The target was a Phosphotransferase system EIIB component type 2/3 domain-containing protein from Bacilli.

Target sequence: MKRKRIYVCCGTGIATSTVIVKKVSEFLDENNVQYDISQYIVSDIPSKVANKKPDVVISSTTISSDLGDVPVVLGRSFLTGIGKDKTKQEIREILGF

Starting minibinder sequence: SSDERFEEIAESIADDILEAFEEFEEARAARGGKKGLSKEEKRELKRKFKRILEHYEEPIKKLSPEQRAEIMKMVKDLFDILVELV

Every structure and outcome described here was computed, and none was measured.

## Design 1: F6→H and E41→D

The first design made two replacements in the starting binder. F6, in helix 1, rested against target I82, while E41, in helix 2, had no lasting contact with the target. The calculation favored the pair, and both were carried forward.

H6 still lay against target I82, and D41 stayed out of the interface. Position 6 seemed the likelier contributor given its location, but neither replacement was tried alone, and the contacts did not explain the gain.

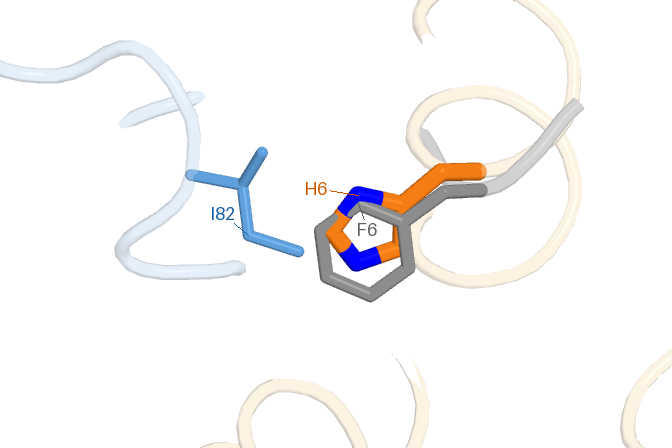
Binder F6→H beside target I82, with the old side chain in gray, the new one in orange and the target residue in blue. Here and below, any dashes link polar atoms that lie close in one sampled model; the text follows the consensus of the predictions, so the two can differ.

## Design 2: A14→L and L85→T

Binder A14, in helix 1, only grazed target T80, and binder L85, in helix 3, leaned on target T18. With the first enlarged and the second made smaller and more polar, predicted affinity fell relative to design 1.

L14 reached target L79, and T85 still met target T18. Elsewhere, binder L82 gained contact with target A15 and V19, but helix 1 lost packing at E11, L18 and E22. The leucine may have shifted its helix, or the threonine may have offered too little nonpolar surface.

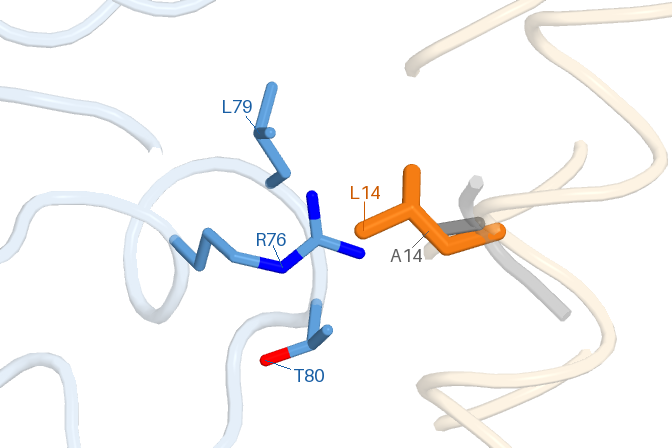
Binder A14→L with target R76, L79 and T80.

## Design 3: L85→M

Binder L85, the partner of target T18, became methionine with no other change. Predicted affinity rose, making this the best design so far.

M85 kept the contact with target T18 and also reached target A15. Methionine is nonpolar like leucine but longer and unbranched, which probably let it settle more closely against this target helix.

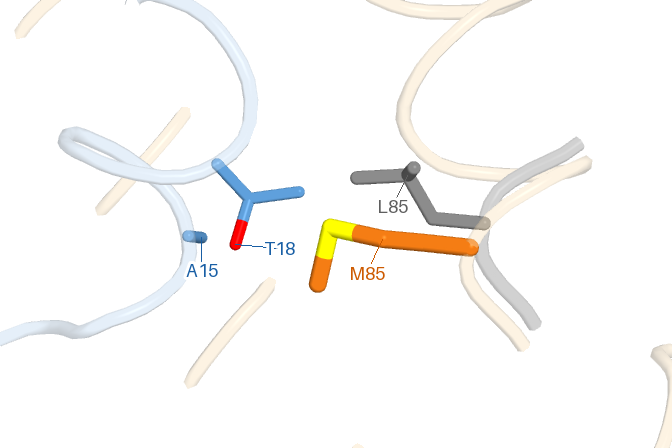
Binder L85→M with target A15 and T18.

## Design 4: E7→W

In helix 1, binder E7 lay against target I82. Its replacement by tryptophan was strongly disfavored by the calculation compared with design 3.

W7 touched target S77 and I82 and formed a hydrogen bond to the I82 backbone, while binder A14 and E70 picked up contacts too. These additions did not account for the result, and showed that a busier interface need not be a better one.

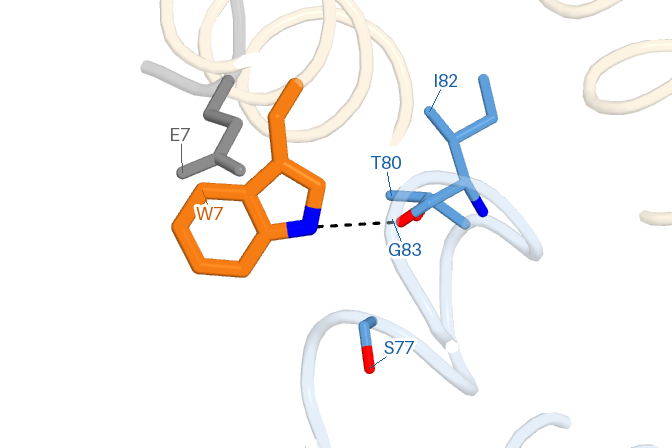
Binder E7→W with target S77, T80, I82 and G83.

## Design 5: L18→I and I81→L

Binder L18, in helix 1, sat among target A15, T16 and L79, and binder I81, in helix 3, met target V19 and K22. Each was replaced by its isomer. Predicted affinity fell far below that of design 3.

L81 kept the old contacts and added target K23, but I18 no longer reached target A15. Binder F21 also lost that alanine, and binder E7 and E22 lost packing against target I82 and G13, respectively. Isoleucine branches closer to the backbone than leucine and may have seated helix 1 poorly, although I81→L could have shared the blame.

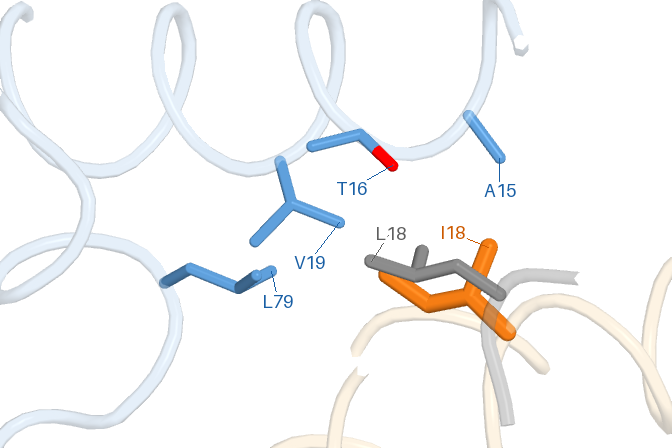
Binder L18→I with target A15, T16, V19 and L79.

## Design 6: E22→Y and E70→Q

Binder E22, in helix 1, nestled against target G13 and A15 and formed hydrogen bonds to the backbone of target I14 and A15. Binder E70, in helix 3, just brushed target I82. The predicted effect of replacing both was negative, leaving design 3 in place.

Q70 made fuller contact with target I82, but Y22 found no stable partner. Target I14 and A15 begin a helix, where exposed backbone NH groups suit a carboxylate. Losing that match was the likeliest cost.

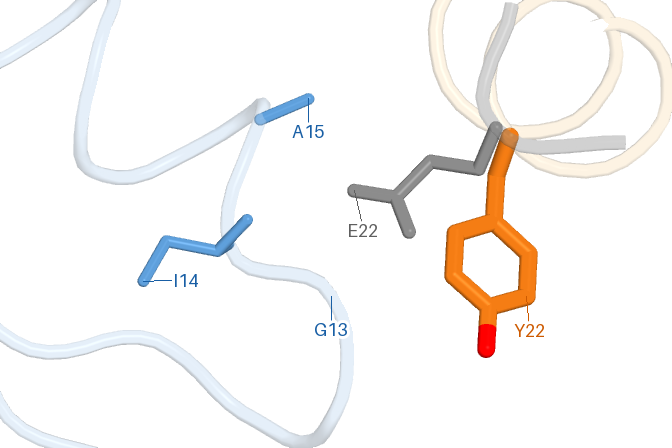
Binder E22→Y with target G13, I14 and A15.

## Design 7: L18→E and F21→Y

These neighbors on binder helix 1 both touched target A15, and L18 also met target T16 and L79. Making them more polar had a large negative predicted effect relative to design 3.

E18 touched only target G13, Y21 made no consistent contact, and binder E22 lost its hydrogen bond to target I14. A charge was probably a poor fit for the largely nonpolar site that leucine had filled, though the tyrosine's share could not be separated.

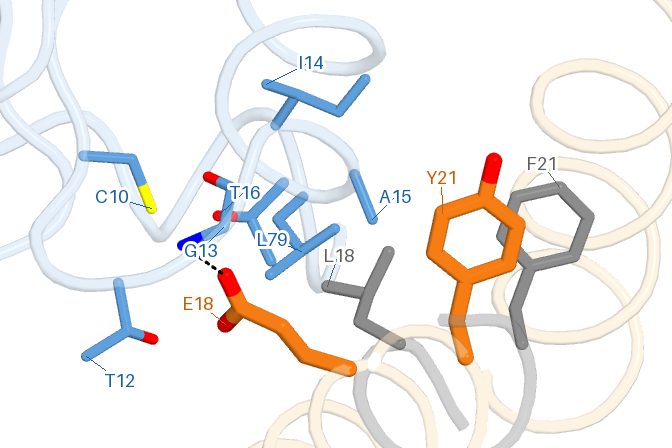
Binder L18→E and F21→Y with target C10, T12, G13, I14, A15, T16 and L79.

## Design 8: L82→E

Binder L82, in helix 3, made only glancing contact with target A15 and V19. When it alone became glutamate, predicted affinity fell sharply from that of design 3.

The binder could no longer be placed reliably on the target, so no new contacts could be read. A plausible explanation was that the charge sat too near a nonpolar surface, or that the leucine had helped hold the binder's own helices together.

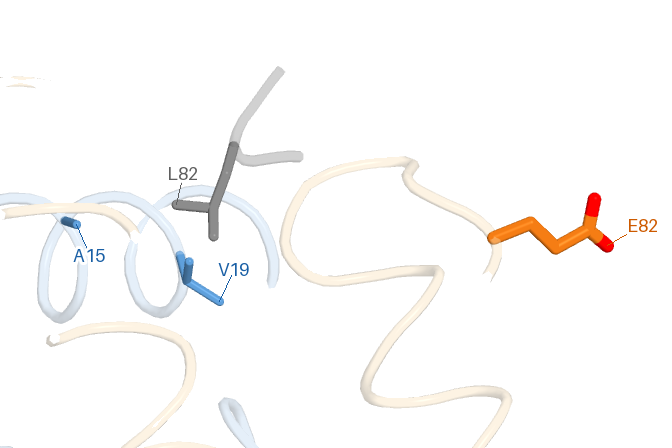
Binder L82→E, overlaid on the earlier design's pose, with target A15 and V19.

## Design 9: D77→Q

Binder D77, in helix 3, formed a salt bridge with target K23. The calculation disfavored a glutamine here, and design 3 remained the best design so far.

Q77 still reached target K23, now through a hydrogen bond. Because this was the only replacement, it suggested that the negative charge mattered and that a neutral amide was a weaker partner for the lysine.

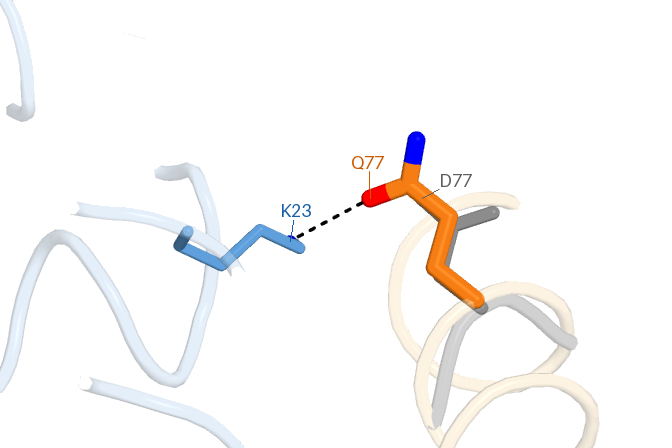
Binder D77→Q with target K23.

## Design 10: H6→Y and A14→L

Two residues of binder helix 1 were enlarged: H6, which rested on target I82, and A14, which skimmed target T80. The pair was heavily disfavored by the calculation against design 3.

Y6 stayed on target I82, and L14 met target L79 and T80. However, binder A10 lost target T80, and binder L18 lost target A15 and L79. As in design 2, leucine at position 14 may have propped its neighbors away from the target, but in both cases it came with another replacement.

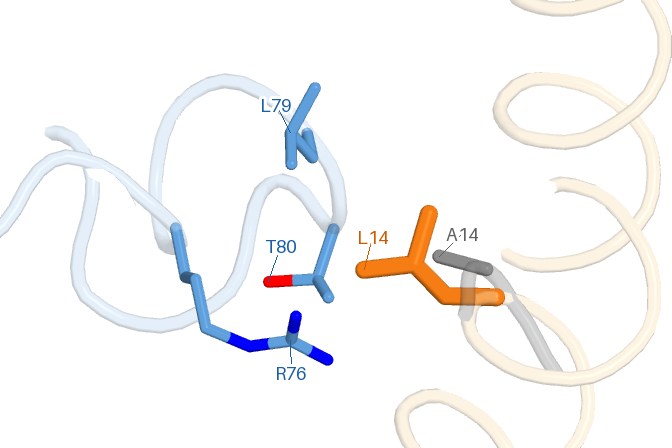
Binder A14→L with target R76, L79 and T80.

## Design 11: E22→A and M74→V

This design shortened binder E22, which held the backbone of target I14 and A15, and binder M74, which reached from helix 3 to target T80. Predicted affinity fell steeply compared with design 3.

V74 still touched target T80, whereas A22 had no persistent contact, and binder E11 lost its packing against target R76. Together with design 6, this pointed to the value of the glutamate's hydrogen bonds, although the smaller valine may also have contributed.

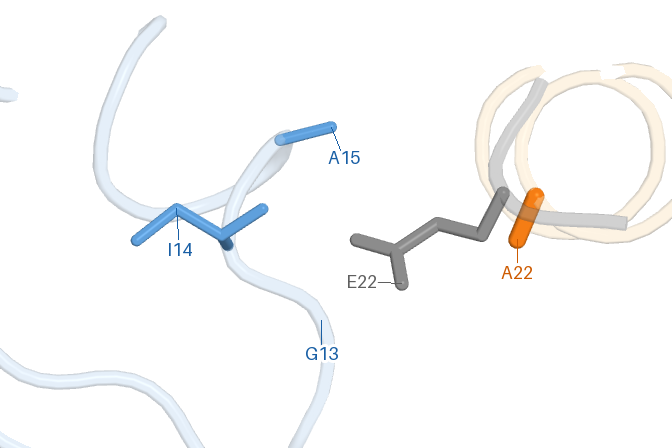
Binder E22→A with target G13, I14 and A15.

## Design 12: A14→P

Binder A14, in light contact with target T80, became proline. Predicted affinity was about unchanged, and design 3 was retained.

P14 sat more fully on target T80. Binder A10 traded target T80 for target I82, binder M85 gained target I14, and binder L18 lost target L79. Proline usually strains a helix, so gains and losses may have cancelled. The result also suggested that losing the L18 contact with target L79 could not alone explain designs 2 and 10.

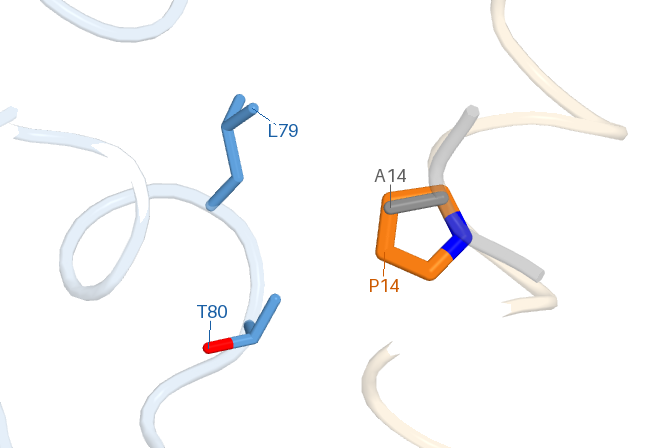
Binder A14→P with target L79 and T80.

## Design 13: D15→E and M85→H

In design 3, binder D15 of helix 1 scarcely reached target R76, while binder M85 covered target A15 and T18. Replacing the two had a negative predicted effect, and neither replacement was kept.

E15 formed a salt bridge with target R76, but H85 touched only target T18. The more polar, less flexible histidine may have given up what methionine gained in design 3, with the salt bridge unable to compensate.

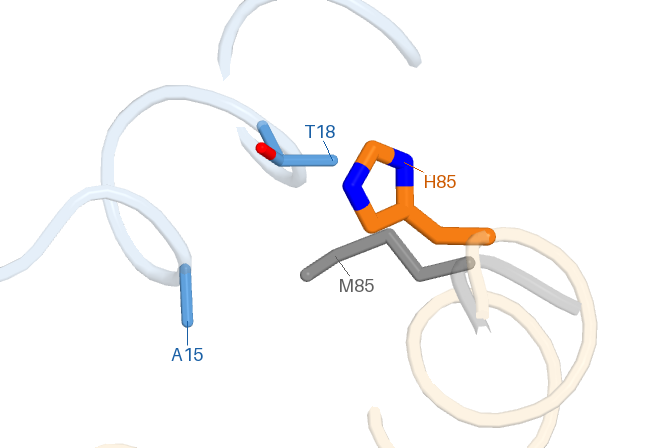
Binder M85→H with target A15 and T18.

## Design 14: A14→V and E70→H

Binder A14 and E70 made only marginal contact with target T80 and I82, respectively. With valine and histidine in their places, predicted affinity rose above that of design 3, and this became the best design so far.

V14 fitted against target L79 and T80, while binder L18 kept its contacts. H70 lay on target I82 and formed a hydrogen bond to the backbone of target T80. Valine may have filled the space without the crowding suspected for leucine, and histidine may have anchored helix 3. Either or both could have produced the gain.

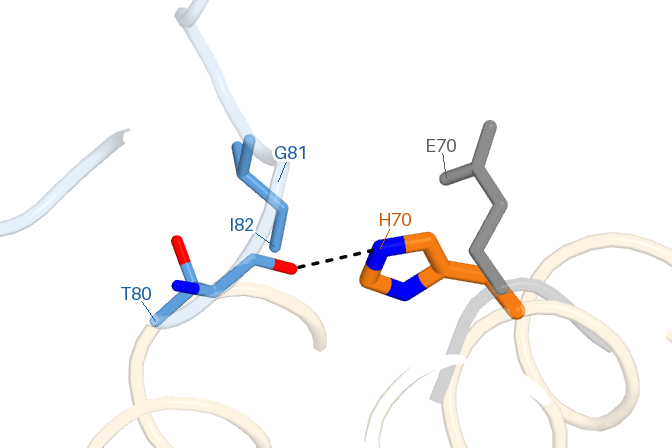
Binder E70→H with target T80, G81 and I82.

## Design 15: E11→N and I81→D

Binder E11, in helix 1, formed a salt bridge with target R76 and touched target T80. Binder I81 lay across target V19 and K22. The calculation disfavored the two replacements relative to design 14.

N11 formed hydrogen bonds with target R76 in place of the salt bridge. D81 made salt bridges with target K22 and K23, and binder E84 also paired with target K22. However, neither D81 nor binder L78 now covered target V19. The exposed charge pairs probably did not repay the lost nonpolar contact, the lost charge at position 11, or both.

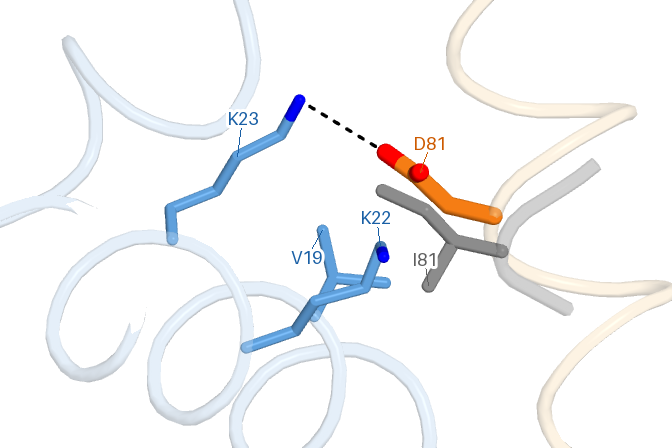
Binder I81→D with target V19, K22 and K23.

## Design 16: I81→D and L82→F

In design 14, binder I81 and L82 both rested on target V19, and I81 also met target K22. Predicted affinity fell when they became aspartate and phenylalanine.

F82 stayed on target V19, and D81 again paired with target K22 and K23. Binder positions 78 and 81 once more lost target V19. The repeated pattern suggested that covering this valine was worth more than the added salt bridges, although I81→D was never tried alone.

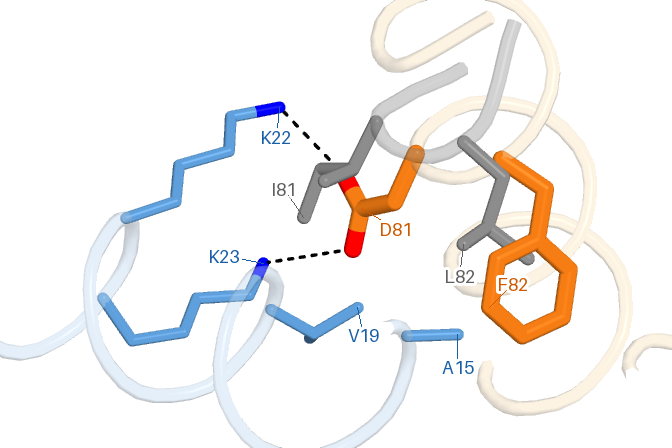
Binder I81→D and L82→F with target A15, V19, K22 and K23.

## The best design overall

Design 14 came out on top, carrying F6→H, A14→V, E41→D, E70→H and L85→M. The calculation strongly favored it over the starting binder, and its interface was predicted with confidence.

Final sequence: SSDERHEEIAESIVDDILEAFEEFEEARAARGGKKGLSKEDKRELKRKFKRILEHYEEPIKKLSPEQRAHIMKMVKDLFDILVEMV

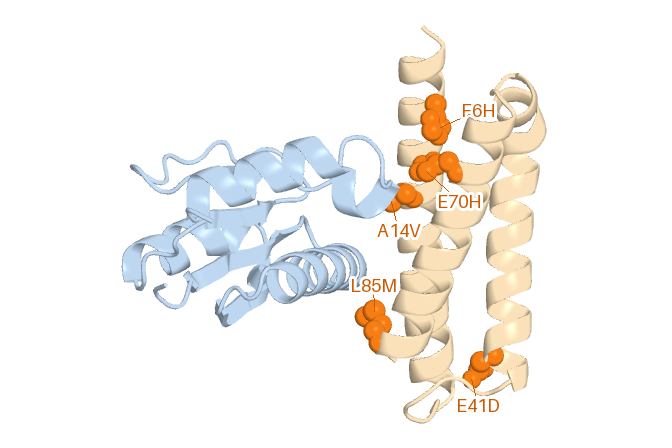
The whole final complex, with the target in pale blue, the binder in pale orange and the side chains that differ from the start as orange spheres.

## What this target wanted from a binder

The predictions favored a nonpolar face on binder helices 1 and 3. Binder L18 and F21 covered target A15, while binder L78, I81 and L82 surrounded target V19. Beside target T18, binder M85 was the only replacement shown to help on its own, though its extra contact with target A15 did not persist in the final model. Around target L79, T80 and I82, the favored arrangement used binder A10, a compact V14, M74 and histidines at positions 6 and 70, with the valine and both histidines introduced only in paired replacements.

The predictions also favored acidic residues with specific partners: binder E22 at the backbone of target I14 and A15, and binder D77 opposite target K23. Binder E11 and D15 paired with target R76 in the final model.

They disfavored tryptophan at binder position 7, a neutral amide at 77 and an acid at 82. On the less direct evidence of paired replacements, they also argued against leucine at 14, isoleucine at 18, acids at 18 or 81, polar side chains at 85 and giving up the glutamate at 22.